# Changing a nanobody against a Sphingomonas DUF1488 protein

The target was the DUF1488 domain-containing protein from Sphingomonas montanisoli.

Target sequence: MPYRTAIIGNLDLVEIDREGPIPAFVGKIDNRTLIVRFDVAALAKVAGKVGSGESVARALQARAPAIQAAAQTLLKGGFWTETEDGIEILVTALDL

Starting nanobody, numbered sequentially rather than by an antibody scheme: QVQLVESGGGLVQAGGSLRLSCAASGFTFPIVFVAWYRQAPGKEREWVAAIAASDGETRYADSVKGRFTISRDNAKNTVYLQMNSLKPEDTAVYYCNVYVKVSAESTAEYWGQGTQVTVSA

In silico complex, binder last:
Amino acid sequence: MPYRTAIIGNLDLVEIDREGPIPAFVGKIDNRTLIVRFDVAALAKVAGKVGSGESVARALQARAPAIQAAAQTLLKGGFWTETEDGIEILVTALDL
Amino acid sequence: QVQLVESGGGLVQAGGSLRLSCAASGFTFPIVFVAWYRQAPGKEREWVAAIAASDGETRYADSVKGRFTISRDNAKNTVYLQMNSLKPEDTAVYYCNVYVKVSAESTAEYWGQGTQVTVSA
């Protein structure tokens, strides 16, 4: 199984243009692009923890180590999908 | 005391079926996923299938797709591996593997003792 034992490198917070600017993390795995995306419930969970005037993006950045750990665990279980440029992992509220 | 107990292994003729069970008890942390691995003599341990706790999404190794089905019975806290159309190359010790979330940044991994599956030609 590809990527099961691969190590996720550093993740950089970005905005991806799918249905408007949506926060995600971009990194690399075995020289391919990794996108770490979030479902609506995960974003809502993070948004519920931000203070007044803070952004969801900044809250995600502060949690980057936890998000990397969640993505690494999902990768080990095979929970990723192929993309044109690499792979994608969906982090749900339960993964946070 | 965390315990994982595999059962359902045995000797079966090629083309036959077996259902493996992994009964989990004593877990106090949320399960992230449950997986089955197998190891044949002289080979490295091989990932077979996994089921996510969040939404029940399943994944399979290419070698078992269409023949094996992983499933979960939450009432019994048990995960199953239904193995159909068995081949001699499926002969191995099958292990249940559970990942749990112990903190925001840490997981723990648990393994069962294994159950032998032998498929005769």

All structures and binding changes described here were predicted by computation, and none was measured.

## Candidate 1: T107→R

T107→R seemed to enhance predicted affinity greatly over the starting design. In the binder's CDR3 loop, threonine had rested against T73 on a target helix. Arginine kept that contact, added target A69 and hydrogen-bonded to the backbone of target D95, which binder K101 released. Its long stem and hydrogen-donating tip probably let it span both sites. This candidate became the current lead.

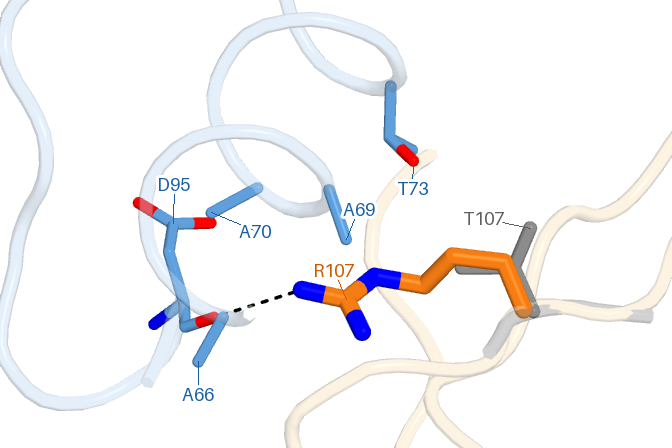
T107→R, with the old side chain in gray, the new one in orange and target A66, A69, A70, T73 and D95 in blue. In every panel, a dashed line is a polar contact in that particular model; some don't hold up in repeat predictions, and the text doesn't count them.

## Candidate 2: K101→A

The K101→A change seemed to hurt predicted binding badly and was discarded. This CDR3 lysine had lain against target L96 and hydrogen-bonded to its backbone, whereas alanine made no lasting contact. Those interactions apparently outweighed any repulsion between the lysine and nearby target K45.

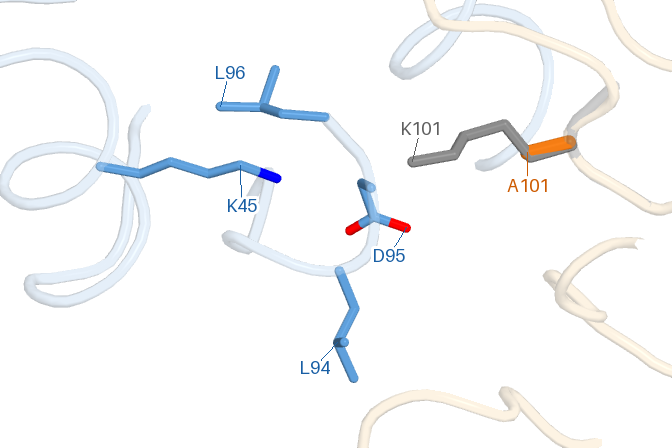
K101→A beside target K45, L94, D95 and L96.

## Candidate 3: E109→D

Predicted affinity after E109→D stood about level with that of the current lead, which stayed in place. Neither acid at this CDR3 position touched the target consistently, so shortening the side chain probably had little to disturb.

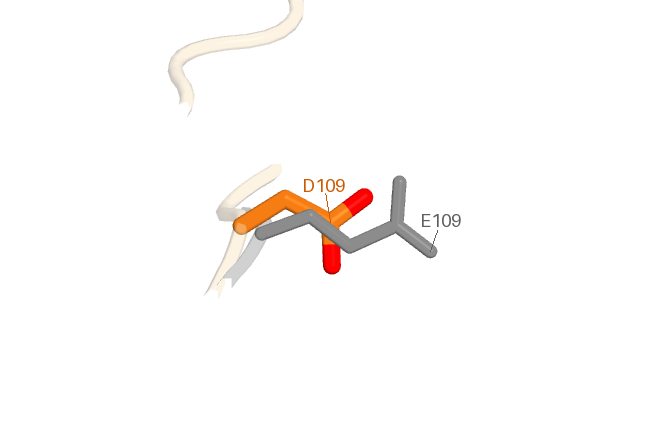
E109→D, with no target residue near enough to draw.

## Candidate 4: R107→S

With R107→S in the binder, the verdict on predicted binding was much worse, and arginine stayed. Serine only grazed target T73 and lost both target A69 and the hydrogen bond to the target D95 backbone. Binder K101 recovered its own bond to that backbone, but this evidently could not replace arginine's reach.

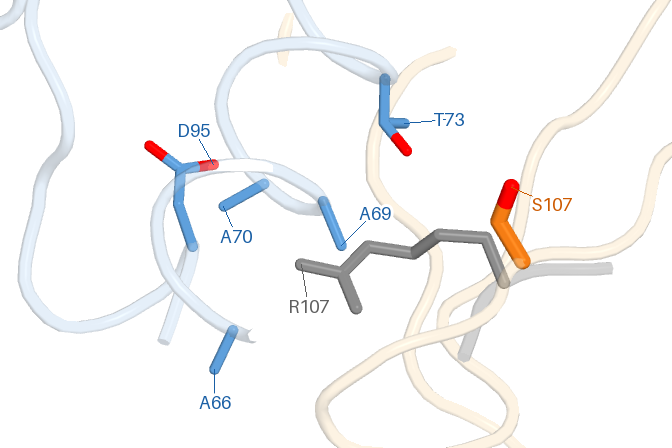
R107→S near target A69, T73 and D95.

## Candidate 5: S54→Y/K101→Y

S54→Y/K101→Y seemed to diminish predicted affinity sharply, and neither change was kept. In the current lead, CDR2 residue S54 touched target L94 while binder K101 held target L96. The double variant could not be placed reliably on the target, so its contacts offered no explanation, and neither tyrosine could be singled out.

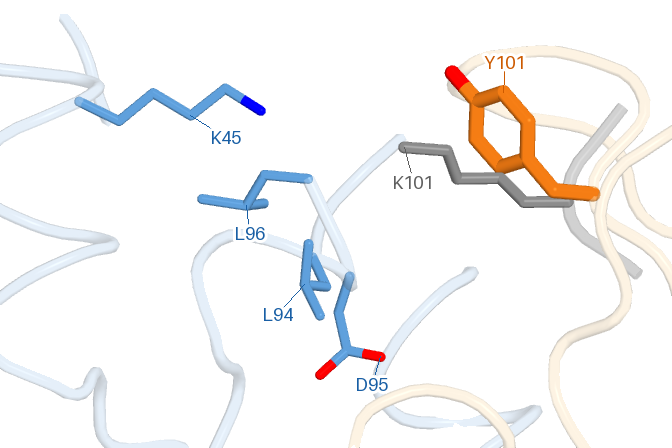
K101→Y beside target K45, L94, D95 and L96.

## Candidate 6: Y99→D

The Y99→D change seemed to hurt computed binding and was dropped. The CDR3 tyrosine had covered target T73 and K76. Aspartate gave up the threonine but formed a salt bridge with target K76, as did binder E109. Elsewhere, binder Y37 lost its hydrogen bond to target R4, and binder R59 lost touch with target M1. The new charge pairs apparently did not repay these losses, perhaps because water competes strongly for charged groups.

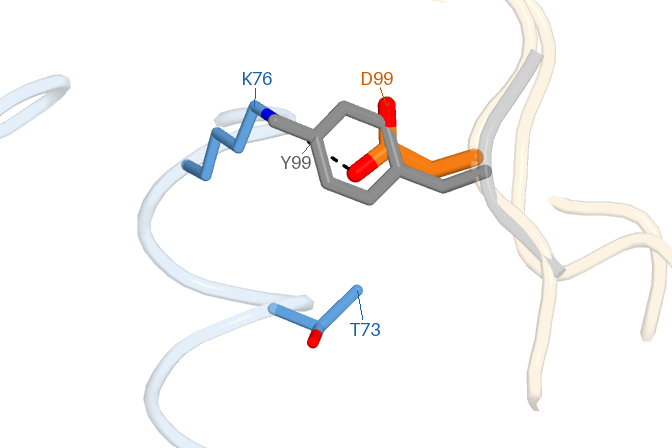
Y99→D next to target T73 and K76.

## Candidate 7: F33→Y/R107→S

Modelled affinity after F33→Y/R107→S stood far below that of the current lead, so the pair was set aside. In CDR1, tyrosine kept phenylalanine's contacts with target T73, G77 and F79, though not K76. Serine again lost target A69 and the D95 backbone. Since R107→S alone had caused a large drop, it could account for this one, leaving the tyrosine's effect unknown.

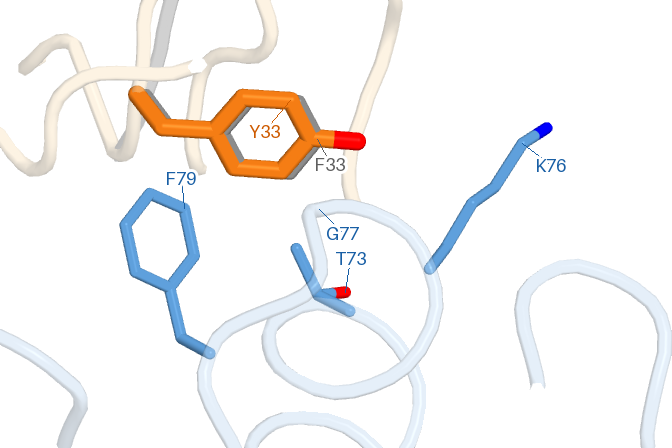
F33→Y among target T73, K76, G77 and F79.

## Candidate 8: R107→K

For R107→K, the computed verdict was greatly worsened binding, and the current lead stood. No trustworthy bound arrangement emerged to compare with arginine's hold on target A69, T73 and D95. Lysine preserves the positive charge, so the result suggested that arginine's extra length or its flat guanidinium group mattered.

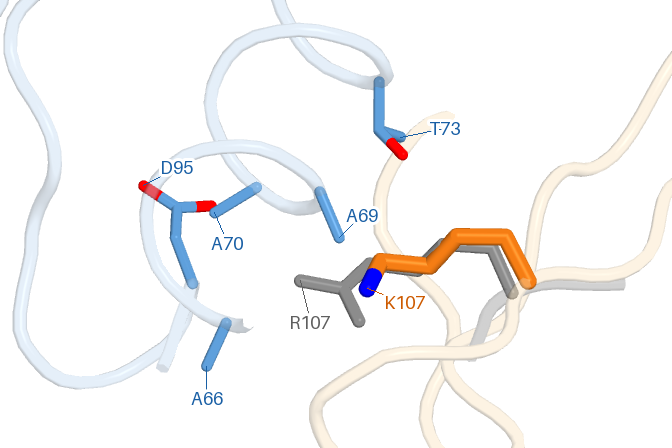
R107→K near target A69, T73 and D95.

## Candidate 9: A104→P/R107→E

A104→P/R107→E seemed to diminish modelled affinity greatly and was not retained. CDR3 position 104 remained peripheral, brushing target R63 and A66 instead of A66 and A69. Glutamate hydrogen-bonded to target T73 but lost target A69 and D95, while binder K101 lost its bond to the target L96 backbone. A carboxylate cannot donate hydrogen bonds as arginine does, which was a plausible cause, although proline may also have contributed.

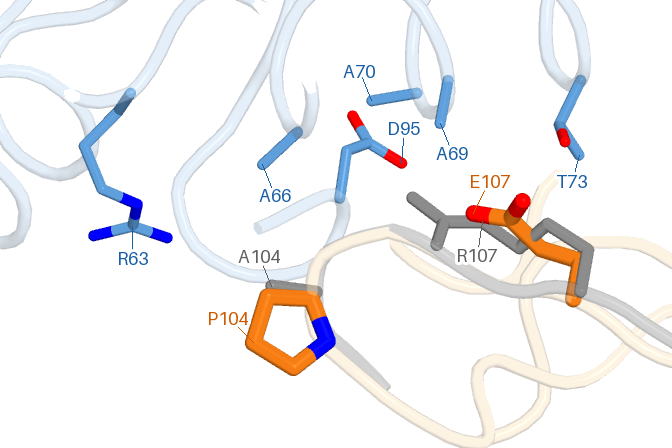
A104→P/R107→E with target R63, A66, A69, T73 and D95.

## Candidate 10: A52→R/Y99→M

The A52→R/Y99→M changes seemed to help predicted binding, and both entered the current lead. In CDR2, alanine had touched only target F79. Arginine also reached target L74, hydrogen-bonded to the target L90 backbone and formed a salt bridge with target D95. Methionine preserved tyrosine's contacts with target T73 and K76, and binder E109 gained a salt bridge to that lysine. Arginine looked well suited to a patch combining nonpolar surface with an acid, but neither change was tested alone.

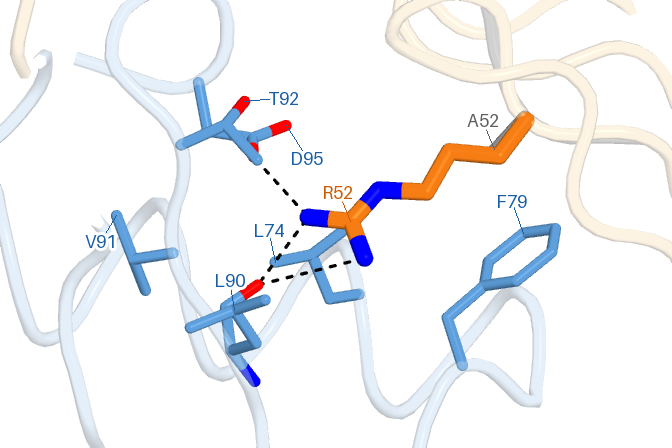
A52→R among target L74, F79, L90 and D95.

## Candidate 11: R59→Y/A104→S

Expected affinity after R59→Y/A104→S stood far below that of the current lead, and both changes were discarded. CDR2 residue R59 had lain against target M1, G78 and F79 and hydrogen-bonded to the backbone of target G78 and W80. Binder A104 had merely skimmed target A66 and A69. More was therefore at stake at position 59, but the variant's placement was too uncertain to show the cause.

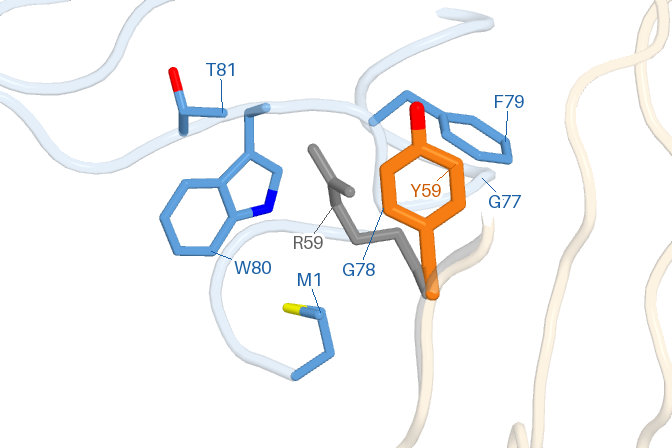
R59→Y laid onto the earlier design's pose, with target M1, G78, F79 and W80.

## Candidate 12: E109→D

With E109→D in the updated binder, predicted binding held roughly steady, and the current lead was unchanged. This time glutamate had a salt bridge to lose, and the shorter aspartate scarcely reached its partner, target K76. That bridge apparently contributed little.

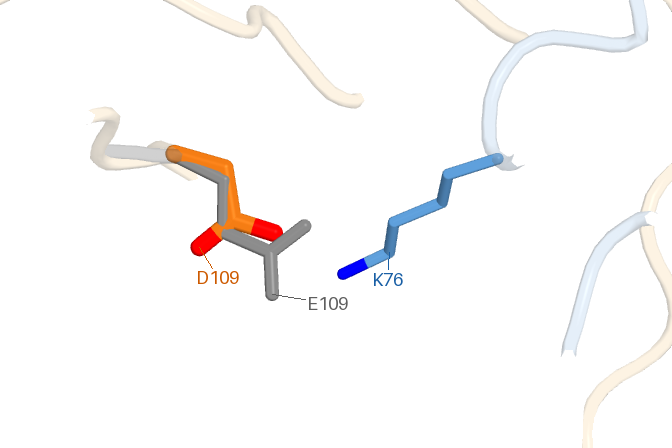
E109→D beside target K76.

## Candidate 13: V32→Q/I51→L/R52→K

V32→Q/I51→L/R52→K seemed to diminish computed affinity and was not carried forward. Position 32 in CDR1 and position 51 in CDR2 made only glancing contacts before and after. Lysine kept target L74, F79 and the D95 salt bridge but lacked arginine's bond to the target L90 backbone. Binder R59 also lost its packing against target G78, as did binder M99 against target T73. The missing hydrogen bond may have mattered, though the three changes were not separated.

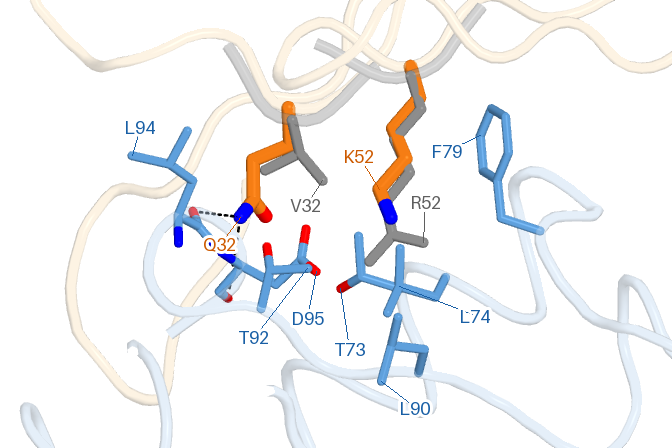
V32→Q/R52→K with target T73, L74, F79, L90 and D95.

## Candidate 14: V32→H

The V32→H change seemed to hurt modelled binding severely, so valine stayed. Valine had sat loosely by target T73, L74 and D95. Histidine pressed against target T73 and D95 and hydrogen-bonded to the latter, but packing was lost between binder R59 and target G78, and between binder M99 and target K76. The larger polar ring may have crowded the interface, though the contacts alone did not explain so large a drop.

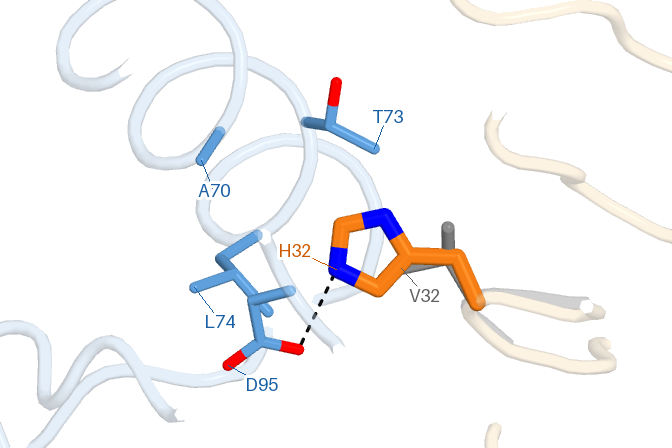
V32→H near target A70, T73, L74 and D95.

## Candidate 15: F33→L/K101→V

Predicted affinity after F33→L/K101→V stood below that of the current lead, and the pair was dropped. Leucine retained target T73 and F79 but missed G77, where the absence of a side chain can let a flat ring lie close. Valine still touched target L96 but lost the hydrogen bond to its backbone. Binder M99 and R107 also lost their packing against target K76 and T73, respectively. Either change could have contributed.

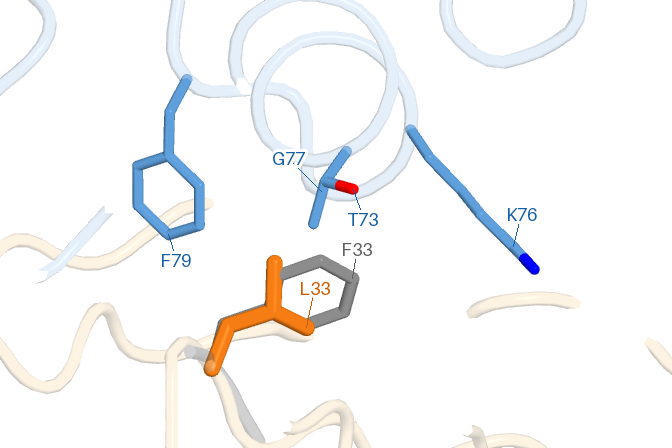
F33→L among target T73, K76, G77 and F79.

## Candidate 16: F33→Y/D55→N/E109→D

For F33→Y/D55→N/E109→D, the computed verdict was improved binding, and all three changes joined the current lead. Tyrosine covered target T73, G77 and F79 just as phenylalanine had. CDR2 position 55 made no persistent contact in either form, and binder D109 gave up the salt bridge to target K76.

The new hydrogen bonds lay elsewhere, from binder S54 to target T92 and from binder K101 to the target L94 backbone, while binder M99 lost target K76. A small shift in seating may have helped, as might removing a negative charge. E109→D alone had been about neutral, but the gain could not be assigned to any one change.

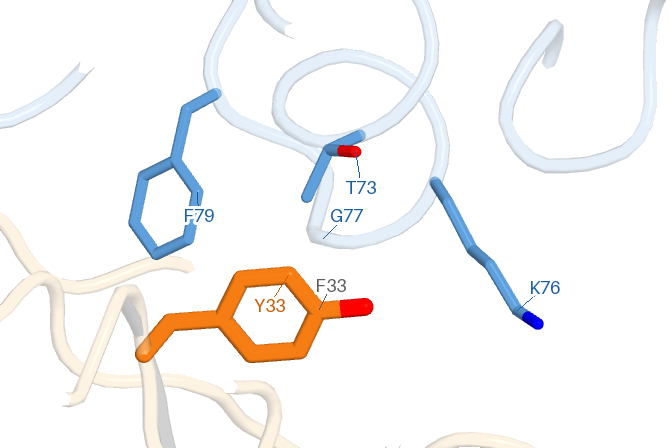
F33→Y beside target T73, K76, G77 and F79.

## Candidate 17: K101→R/R107→K/D109→E

K101→R/R107→K/D109→E seemed to diminish predicted affinity and was not kept. Binder R101 still held target L96 and sat near target K45, but lacked the bond to the target L94 backbone. Binder K107 touched target T73 without bonding to the target D95 backbone. Glutamate restored the salt bridge to target K76, apparently without compensating. The decline fitted the earlier result for R107→K alone, although the other changes may have played a part.

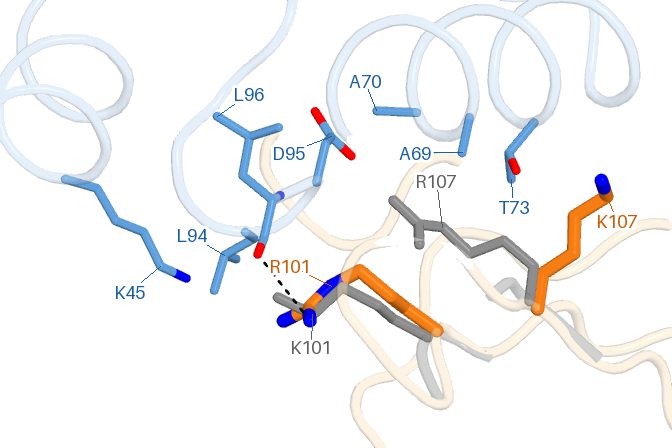
K101→R/R107→K with target K45, T73, L94, D95 and L96.

## The design carrying F33→Y/A52→R/D55→N/Y99→M/T107→R/E109→D

Candidate 16 was the best design overall, adding its changes to those of candidates 1 and 10. It was predicted to bind far better than the starting nanobody, and its interface was modelled with confidence.

Final sequence: QVQLVESGGGLVQAGGSLRLSCAASGFTFPIVYVAWYRQAPGKEREWVAAIRASNGETRYADSVKGRFTISRDNAKNTVYLQMNSLKPEDTAVYYCNVMVKVSAESRADYWGQGTQVTVSA

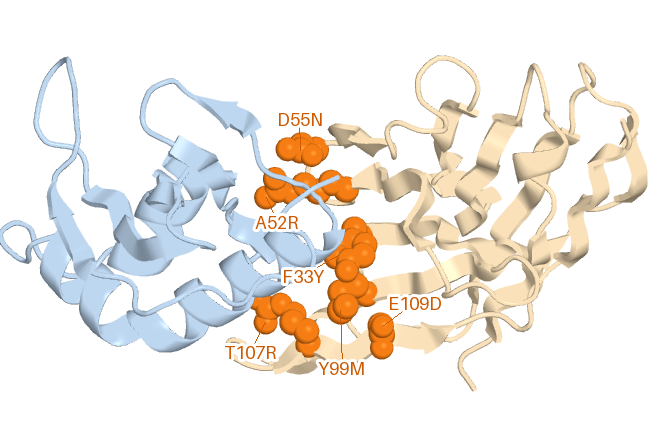
The whole final complex, with the target in pale blue, the binder in pale orange and the side chains that differ from the start as orange spheres.

## What the predictions favored against this target

The predictions favored long, basic binder side chains that could hydrogen-bond to the target's backbone near the end of its chain. The clearest cases were binder R107, spanning target T73 and D95, and binder K101, holding target L94 and L96. Binder R52, at target L90 and D95, fitted the same pattern, as did binder R59 at target G78, although both were varied only alongside other changes.

Around these bonds, the favored designs placed an aromatic ring at binder position 33 over target T73, G77 and F79, and tyrosine or methionine at binder position 99 against target T73. Binder S54 met target T92 and L94. Framework residues Y37 and W47 contacted the target's N-terminal end and binder E105 touched target P65 and A66, but their importance was untested.

The predictions argued against short side chains at binder positions 101 and 107, against even lysine at 107, and against histidine at 32 or aspartate at 99. Salt bridges to target K76 brought no evident reward. Preserving the backbone hydrogen bonds and the packing around target T73 and F79 appeared to count for more.